Minibinder design against a DUF6714 family protein from Gammaproteobacteria

Target sequence: MEYLGYKTQEMLLEYLDIAFPYVPKPSENDLLIFSDEDIPCRCIRLAMKSYQDERLPKSGVRYLHSELSNLSSKGMQWLLPSYLRAAICCEDQFDTLTSEVIYDFELSSDASLRSRYAFLNKEQIHCLAAIFEYLSEIHGHRIAEALDKLERLSE

Starting binder sequence: MLFDYYWNALEMLLAMTDDEEFEPAYEKVMRRLREDLEEYKDDRKARRQILRLINYARAIAAAR

Folding the sequences together gives this model.
């Protein structure tokens, strides 16, 4: 019997750790796409001041996972290792942690995705595809459009 | 409607410097947000937006 991708949650988490290493928190200016004149971004910056580590605890992930469209590329790179781990580990199919990243790919324009996910390399794209497939298998989420968008990013 | 009320409320909370004025205003906004969360529990888009507004209000209060 040989390893063939991500048959277990533990194997997927190991792939995540390789593909998405933790990175330092970006500066407040680099975290979000808009200035503090934008009320959502101002509030997000206020909330994120207490999170200084490269790892976000679940409370920080919970705050940001519904704010993906407001994150810069650097902000997304900081969030993803923690968020993707929380998404994989979440057992509740109705918890938005299991679906928001899939919907981000499905609903965002290609231009927005290229900007927000500019840091993704081939291995990270493959890892995201494996994560989407896992979330679809376990929770029943539809992923076809998100996978198409993810494949277009690799071009 | 719901957008305008809450955006104006958040802007007012951000501008308040007097803690005695802030606390009752904040509690009023939070109470209404919790009431709307229950009222719109079956509307996924509205519920998501109300939860984001709750997060914004809490961030303002915590930063004081």
């Amino acid at each position: 019997m040989e390893y063939l991708g991500y048959k277990t949650q533990e194997m997927l988490l190991e792939y995540l750790d390789i593909a998405f290493p933790y990175v330092p928190k970006p500066s407040e200016n680099d975290l979000l796409i808009f200035s503090d004149e934008d009320i959502p971004c101002r509030c997000i910056r206020l909330a994120m001041k207490s999170y200084q580590d490269e790892r976000l605890p679940k409370s920080g992930v919970r705050y940001l996972h519904s704010e993906l469209s407001n994150l810069s590329s650097k902000g997304m790179q900081w969030l993803l290792p923690s968020y993707l781990r929380a998404a994989i580990c979440c057992e509740d199919q109705f918890d938005t942690l299991t679906s928001e990243v899939i919907y981000d790919f499905e609903l965002s324009s290609d231009a927005s995705l290229r900007s927000r996910y500019a840091f993704l390399n081939k291995e990270q794209i493959h890892c995201l595809a494996a994560i989407f497939e896992y979330l679809s298998e376990i929770h029943g989420h539809r992923i076809a459009e998100a996978l198409d968008k993810l494949e277009r990013l690799s071009e | 409607m719901l957008f305008d009320y809450y955006w104006n409320a958040l802007e007012m909370l951000l501008a308040m410097t007097d803690d005695e004025e802030f606390e009752p205003a904040y509690e009023k906004v939070m109470r209404r947000l919790r009431e709307d969360l229950e009222e719109y529990k079956d509307d996924r888009k509205a519920r998501r937006q109300i939860l984001r507004l709750i997060n914004y209000a809490r961030a303002i209060a915590a930063a004081r």

All structures and effects described here are a model's predictions, and none has been verified by measurement.

Candidate 1. N55R/Y56A changes the binder's third helix, where Asn55 contacts target Tyr63, and Tyr56 lies against target Pro40 and Cys43 and hydrogen-bonds to Glu67. The predicted affinity far exceeds that of the starting binder, and this becomes the parent sequence. Arg55 rests on target Arg62 and Tyr63 and hydrogen-bonds to Ser66, while Ala56 touches only Cys43. Longer reach at 55, less crowding at 56, or both may outweigh the like charge of Arg62.

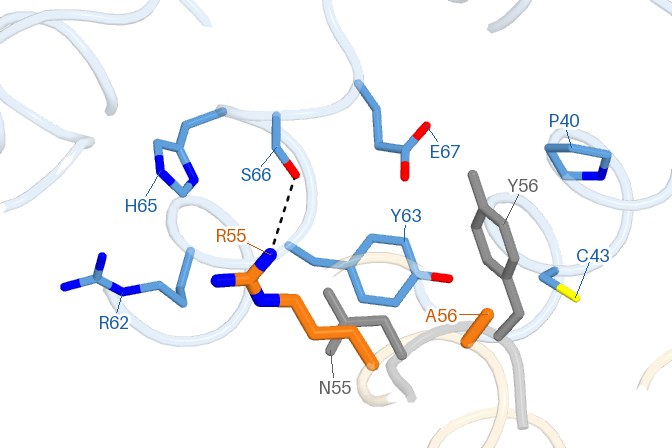
N55R/Y56A near target Cys43, Arg62, Tyr63, Ser66 and Glu67, with old side chains gray, new ones orange and target residues blue. Here and below, any dashes link polar atoms that lie close in one sampled model; the text counts only contacts that most of the models share.

Candidate 2. R48M/A63S replaces binder Arg48, which bonds to the target's Ser66 backbone and pairs with Glu100, and binder Ala63, which touches target Leu46. With these substitutions, predicted affinity holds steady, and the parent sequence stays. Met48 lies against target Ser66, Thr96 and Glu100, and Ser63 keeps Leu46. Packing may compensate for the lost salt bridge.

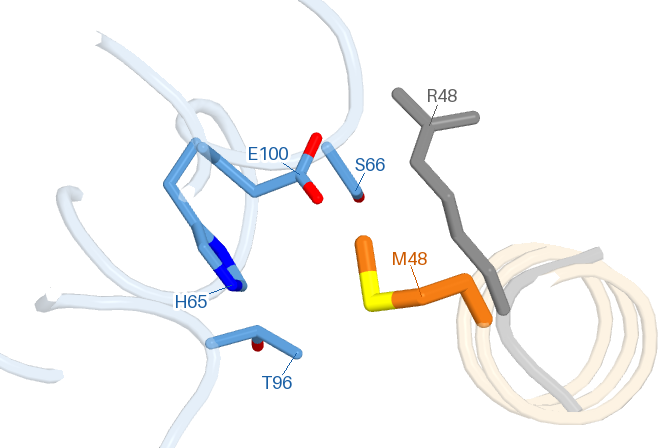
R48M beside target Ser66, Thr96 and Glu100.

Candidate 3. L14Y/R52K alters first-helix Leu14, which touches target Arg42, and third-helix Arg52, which forms a salt bridge with target Glu67. In silico, the pair should lower affinity sharply, and it is dropped. No reliable binding arrangement emerges. Lysine keeps the charge, so its shorter reach or tyrosine's bulk may be responsible.

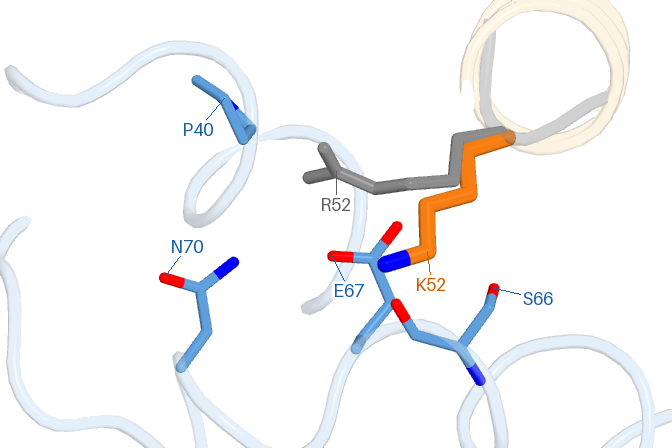
R52K overlaid on the parent's pose, near target Ser66 and Glu67.

Candidate 4. P24A/R44Y changes second-helix Pro24, which has no stable target contact, and third-helix Arg44, which touches and hydrogen-bonds to target Tyr103. The predicted affinity exceeds that of the parent sequence, and both substitutions are carried forward. Tyr44 fits against target Thr96 and Tyr103 and hydrogen-bonds to Glu100. A ring with a hydroxyl seems to suit this partly polar patch, though Ala24, still outside the interface, may steady its helix.

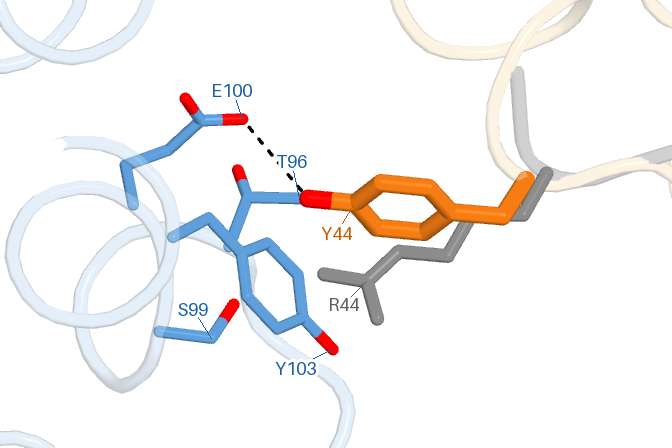
R44Y among target Thr96, Ser99, Glu100 and Tyr103.

Candidate 5. L14I/A56I puts isoleucine in place of binder Leu14, against target Arg42, and binder Ala56, against target Cys43. Predicted affinity falls steeply, and neither is kept. The model cannot place the binder with confidence. Isoleucine branches close to the backbone and may fit poorly at either site.

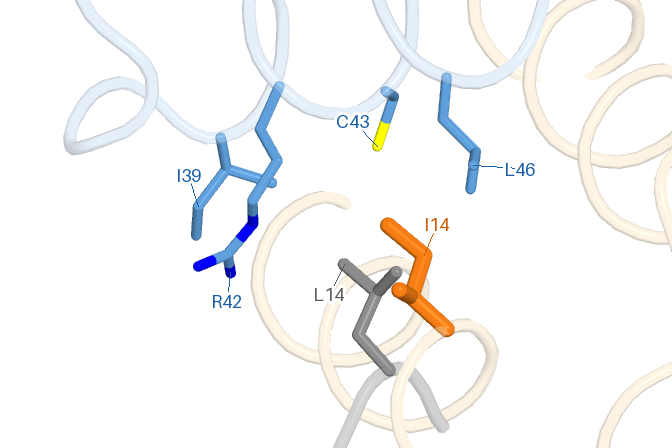
L14I near target Ile39, Arg42 and Cys43.

Candidate 6. R52T/I60Y replaces binder Arg52, the partner of target Glu67, and third-helix Ile60, which rests on target Cys43. In silico, this should greatly lower affinity, so the parent sequence stands. The complex is too uncertain to read contacts from. Threonine cannot form the salt bridge, and tyrosine may be too large at 60.

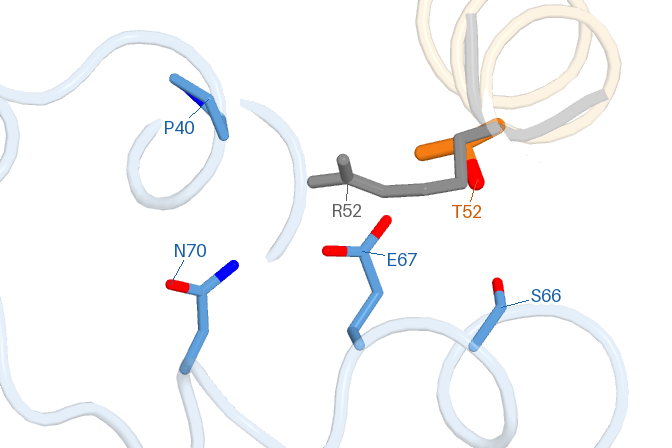
R52T overlaid on the parent's pose, near target Ser66 and Glu67.

Candidate 7. A9D/L51E changes Ala9 in the binder's first helix and Leu51 in its third, neither in steady contact with the target. The predicted affinity exceeds that of the parent sequence, which this candidate replaces. Neither acid engages the target, but binder Leu14 now reaches target Ile39, and Tyr44 and Arg55 gain hydrogen bonds to target Ser99 and the Arg62 backbone, respectively. The effect appears indirect, and the contacts do not reveal its cause.

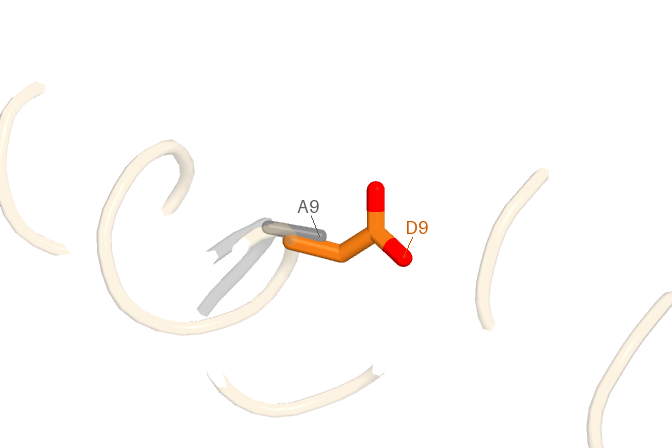
A9D, with no target residue close enough to draw.

Candidate 8. E11D/R52D places aspartate at first-helix Glu11, which touches target Ile39, and at binder Arg52, paired with target Glu67. Predicted affinity drops sharply, and the pair is discarded. No dependable pose is found. Asp52 would plausibly repel Glu67, and the shorter Asp11 might miss Ile39.

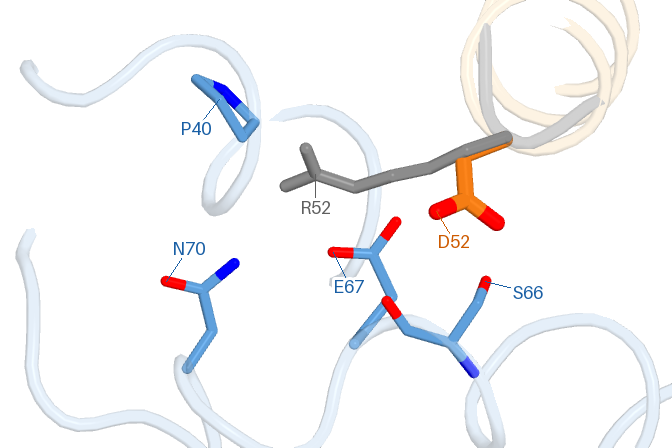
R52D overlaid on the parent's pose, near target Ser66 and Glu67.

Candidate 9. E11R/R52E reverses the charges of the same binder residues, which face target Ile39 and Glu67. In silico, the swap should lower affinity greatly, and it is not retained. Arg11 still touches Ile39, but Glu52 sits near the like-charged Glu67, which pairs with binder Arg55 instead. Binder Tyr44 and Arg48 also lose contacts. Repulsion at 52 is a likely contributor.

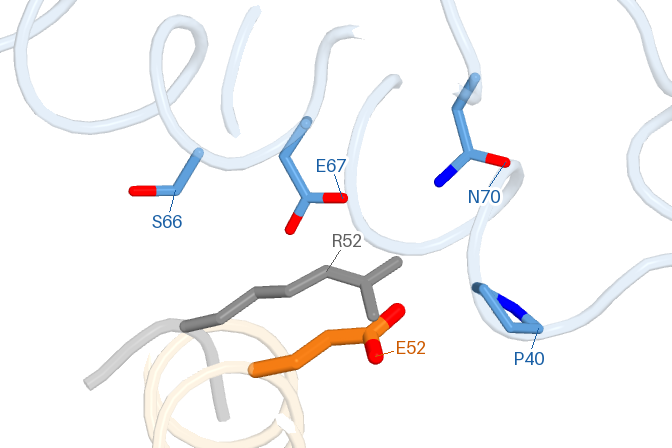
R52E beside target Ser66 and Glu67.

Candidate 10. R48E/R55H replaces binder Arg48, which holds target Ser66 and Glu100, and binder Arg55, which engages target Arg62, Tyr63 and Ser66. The predicted affinity trails far behind that of the parent sequence, which is kept. Glu48 brings negative charge close to Glu100, and His55 touches only Tyr63. Repulsion and lost hydrogen bonds probably both matter.

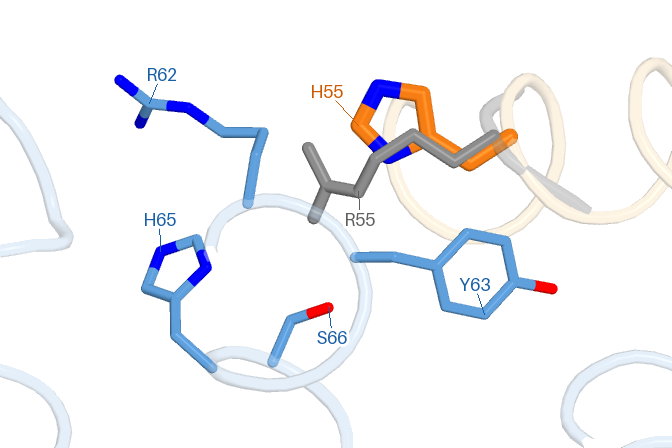
R55H near target Arg62, Tyr63 and Ser66.

Candidate 11. R48K/A59V changes binder Arg48, bonded to target Ser66 and Glu100, and third-helix Ala59, which touches target Ala47. With these introduced, predicted affinity stays about level, and the parent sequence remains. Lys48 keeps the salt bridge and trades Ser66 for Thr96, while Val59 adds target Leu46 and Tyr63. Both sites seem to accept conservative changes, though opposing effects could cancel.

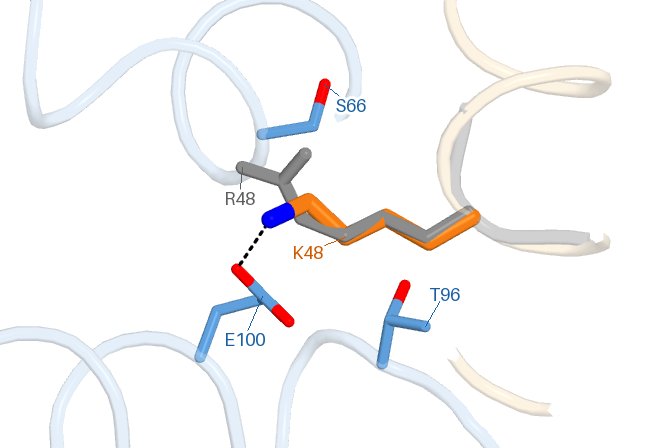
R48K beside target Ser66, Thr96 and Glu100.

Candidate 12. L14R/Y44W replaces binder Leu14, against target Ile39 and Arg42, and binder Tyr44, which touches target Thr96 and Tyr103 and hydrogen-bonds to Ser99 and Glu100. In silico, affinity should fall markedly, and neither substitution is adopted. The binder's placement becomes uncertain. Arg14 could repel Arg42, and tryptophan is bulkier than tyrosine and lacks its hydroxyl.

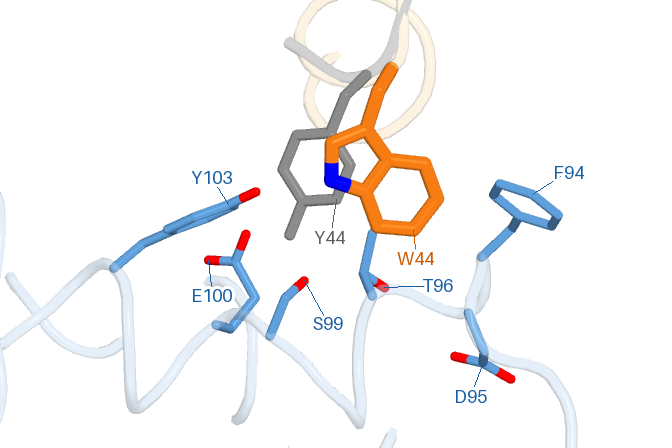
Y44W overlaid on the parent's pose, near target Thr96, Ser99, Glu100 and Tyr103.

Candidate 13. E11R/I60Y combines substitutions at binder Glu11, against target Ile39, and binder Ile60, against target Cys43. The predicted affinity trails that of the parent sequence, so both are left behind. Arg11 keeps Ile39, but Tyr60 leaves Cys43 for target Leu46, and binder Ala59 and Ala63 lose their previous partners. The ring may disturb this close packing, although Arg11 could contribute.

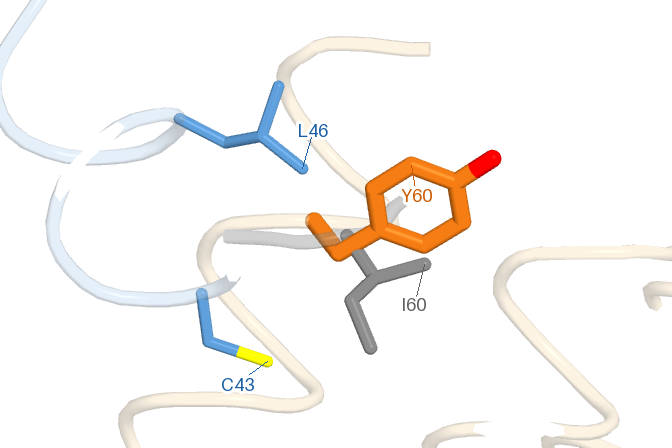
I60Y beside target Cys43 and Leu46.

Candidate 14. Y5P/A56Y changes first-helix Tyr5, which has no lasting target contact, and returns binder Ala56, against target Cys43, to tyrosine. Predicted affinity falls steeply, and the parent sequence is unchanged. Tyr56 regains target Pro40 and Glu67, while binder Arg55 loses target Arg62. The ring may keep Arg55 from seating well, but proline could also disrupt the first helix.

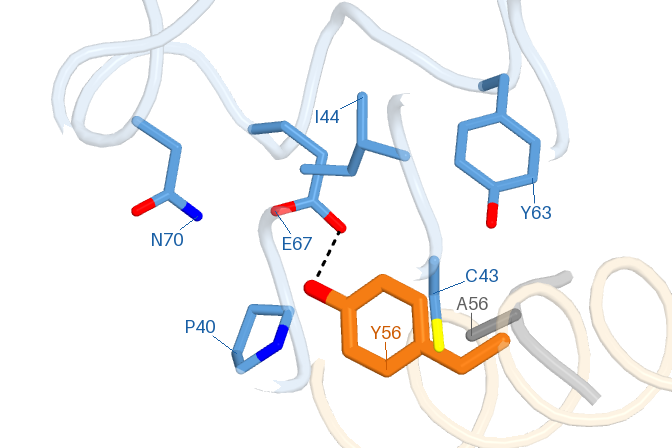
A56Y among target Pro40, Cys43 and Glu67.

Candidate 15. R48N/R52N removes the binder arginines that pair with target Glu100 and Glu67. In silico, this should lower affinity substantially, and it is set aside. Both asparagines hydrogen-bond to target Ser66, and Asn52 also to Glu67 and the Tyr63 backbone, but binder Tyr44 loses Thr96, Ser99 and Glu100. Short neutral side chains apparently cannot replace both salt bridges.

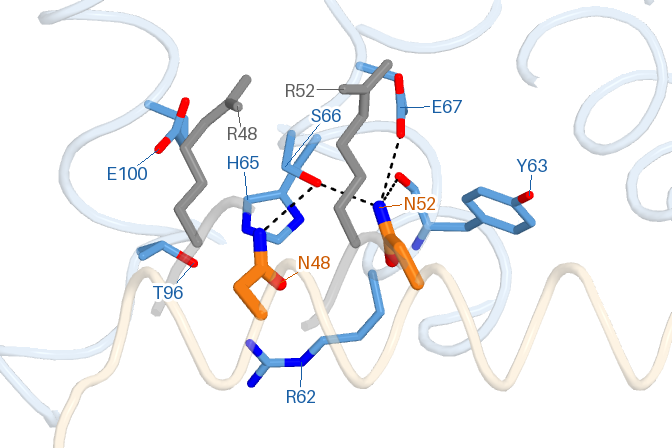
R48N/R52N near target Tyr63, Ser66, Glu67 and Glu100.

Candidate 16. R55N/A63E reverts binder Arg55, which engages target Arg62, Tyr63 and Ser66, and replaces binder Ala63, against target Leu46. The predicted affinity is below that of the parent sequence, which stays. Asn55 touches only Tyr63, while Glu63 keeps Leu46 and adds a salt bridge to target Lys49. That gain may be too small to offset arginine's lost contacts.

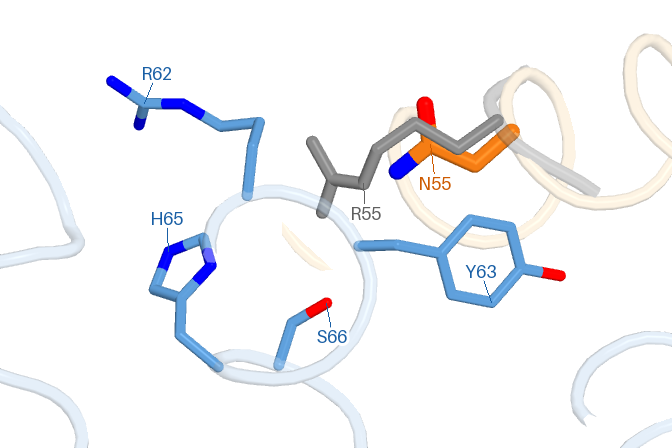
R55N near target Arg62, Tyr63 and Ser66.

Candidate 17. R48L/A59K replaces binder Arg48, bonded to target Ser66 and Glu100, and binder Ala59, against target Ala47. Predicted affinity drops greatly, and the pair is not kept. The binder shifts: Leu48 makes no stable contact, Lys59 reaches target Tyr63, Ser66 and Glu67, and binder Leu14 loses target Ile39 and Arg42. Lysine's attraction to Glu67 may pull the binder out of register once Arg48 is gone.

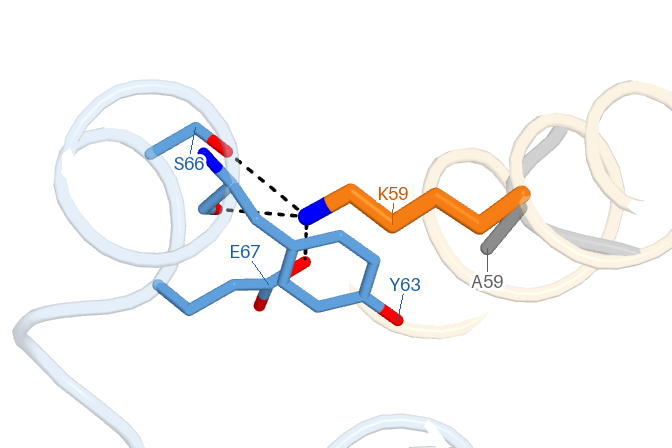
A59K near target Tyr63, Ser66 and Glu67, with the old binder overlaid on the new pose.

Candidate 7 is the best design overall, carrying A9D/P24A/R44Y/L51E/N55R/Y56A. Its interface is modelled with confidence, and its predicted affinity far exceeds that of the starting binder.

Final binder sequence: MLFDYYWNDLEMLLAMTDDEEFEAAYEKVMRRLREDLEEYKDDYKARRQIERLIRAARAIAAAR

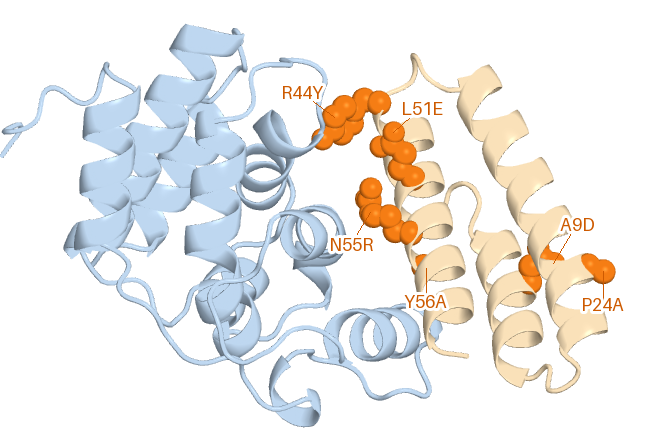
The final complex, with the target pale blue, the binder pale orange and side chains that differ from the start as orange spheres.

Against this target, the predictions favor long polar side chains along the binder's third helix: Tyr44 against target Thr96, Ser99, Glu100 and Tyr103, Arg52 paired with Glu67, and Arg55 across Arg62, Tyr63 and Ser66. Position 48, facing target Glu100, takes arginine, with lysine or methionine apparently tolerated. Further along, they favor compact nonpolar residues, Ala56, Ala59, Ile60 and Ala63, over target Cys43, Leu46 and Ala47, with room for valine at 59 or serine at 63. On the first helix, Trp7, Glu11 and Leu14 cover target Ile39, Pro40 and Arg42.

The predictions disfavor acids at binder positions 48 and 52, bulk at 56 and 60, lysine at 59, shorter residues at 55, and every tested replacement of Leu14 or Arg52. Because all substitutions come in pairs, each preference for a single position remains an inference.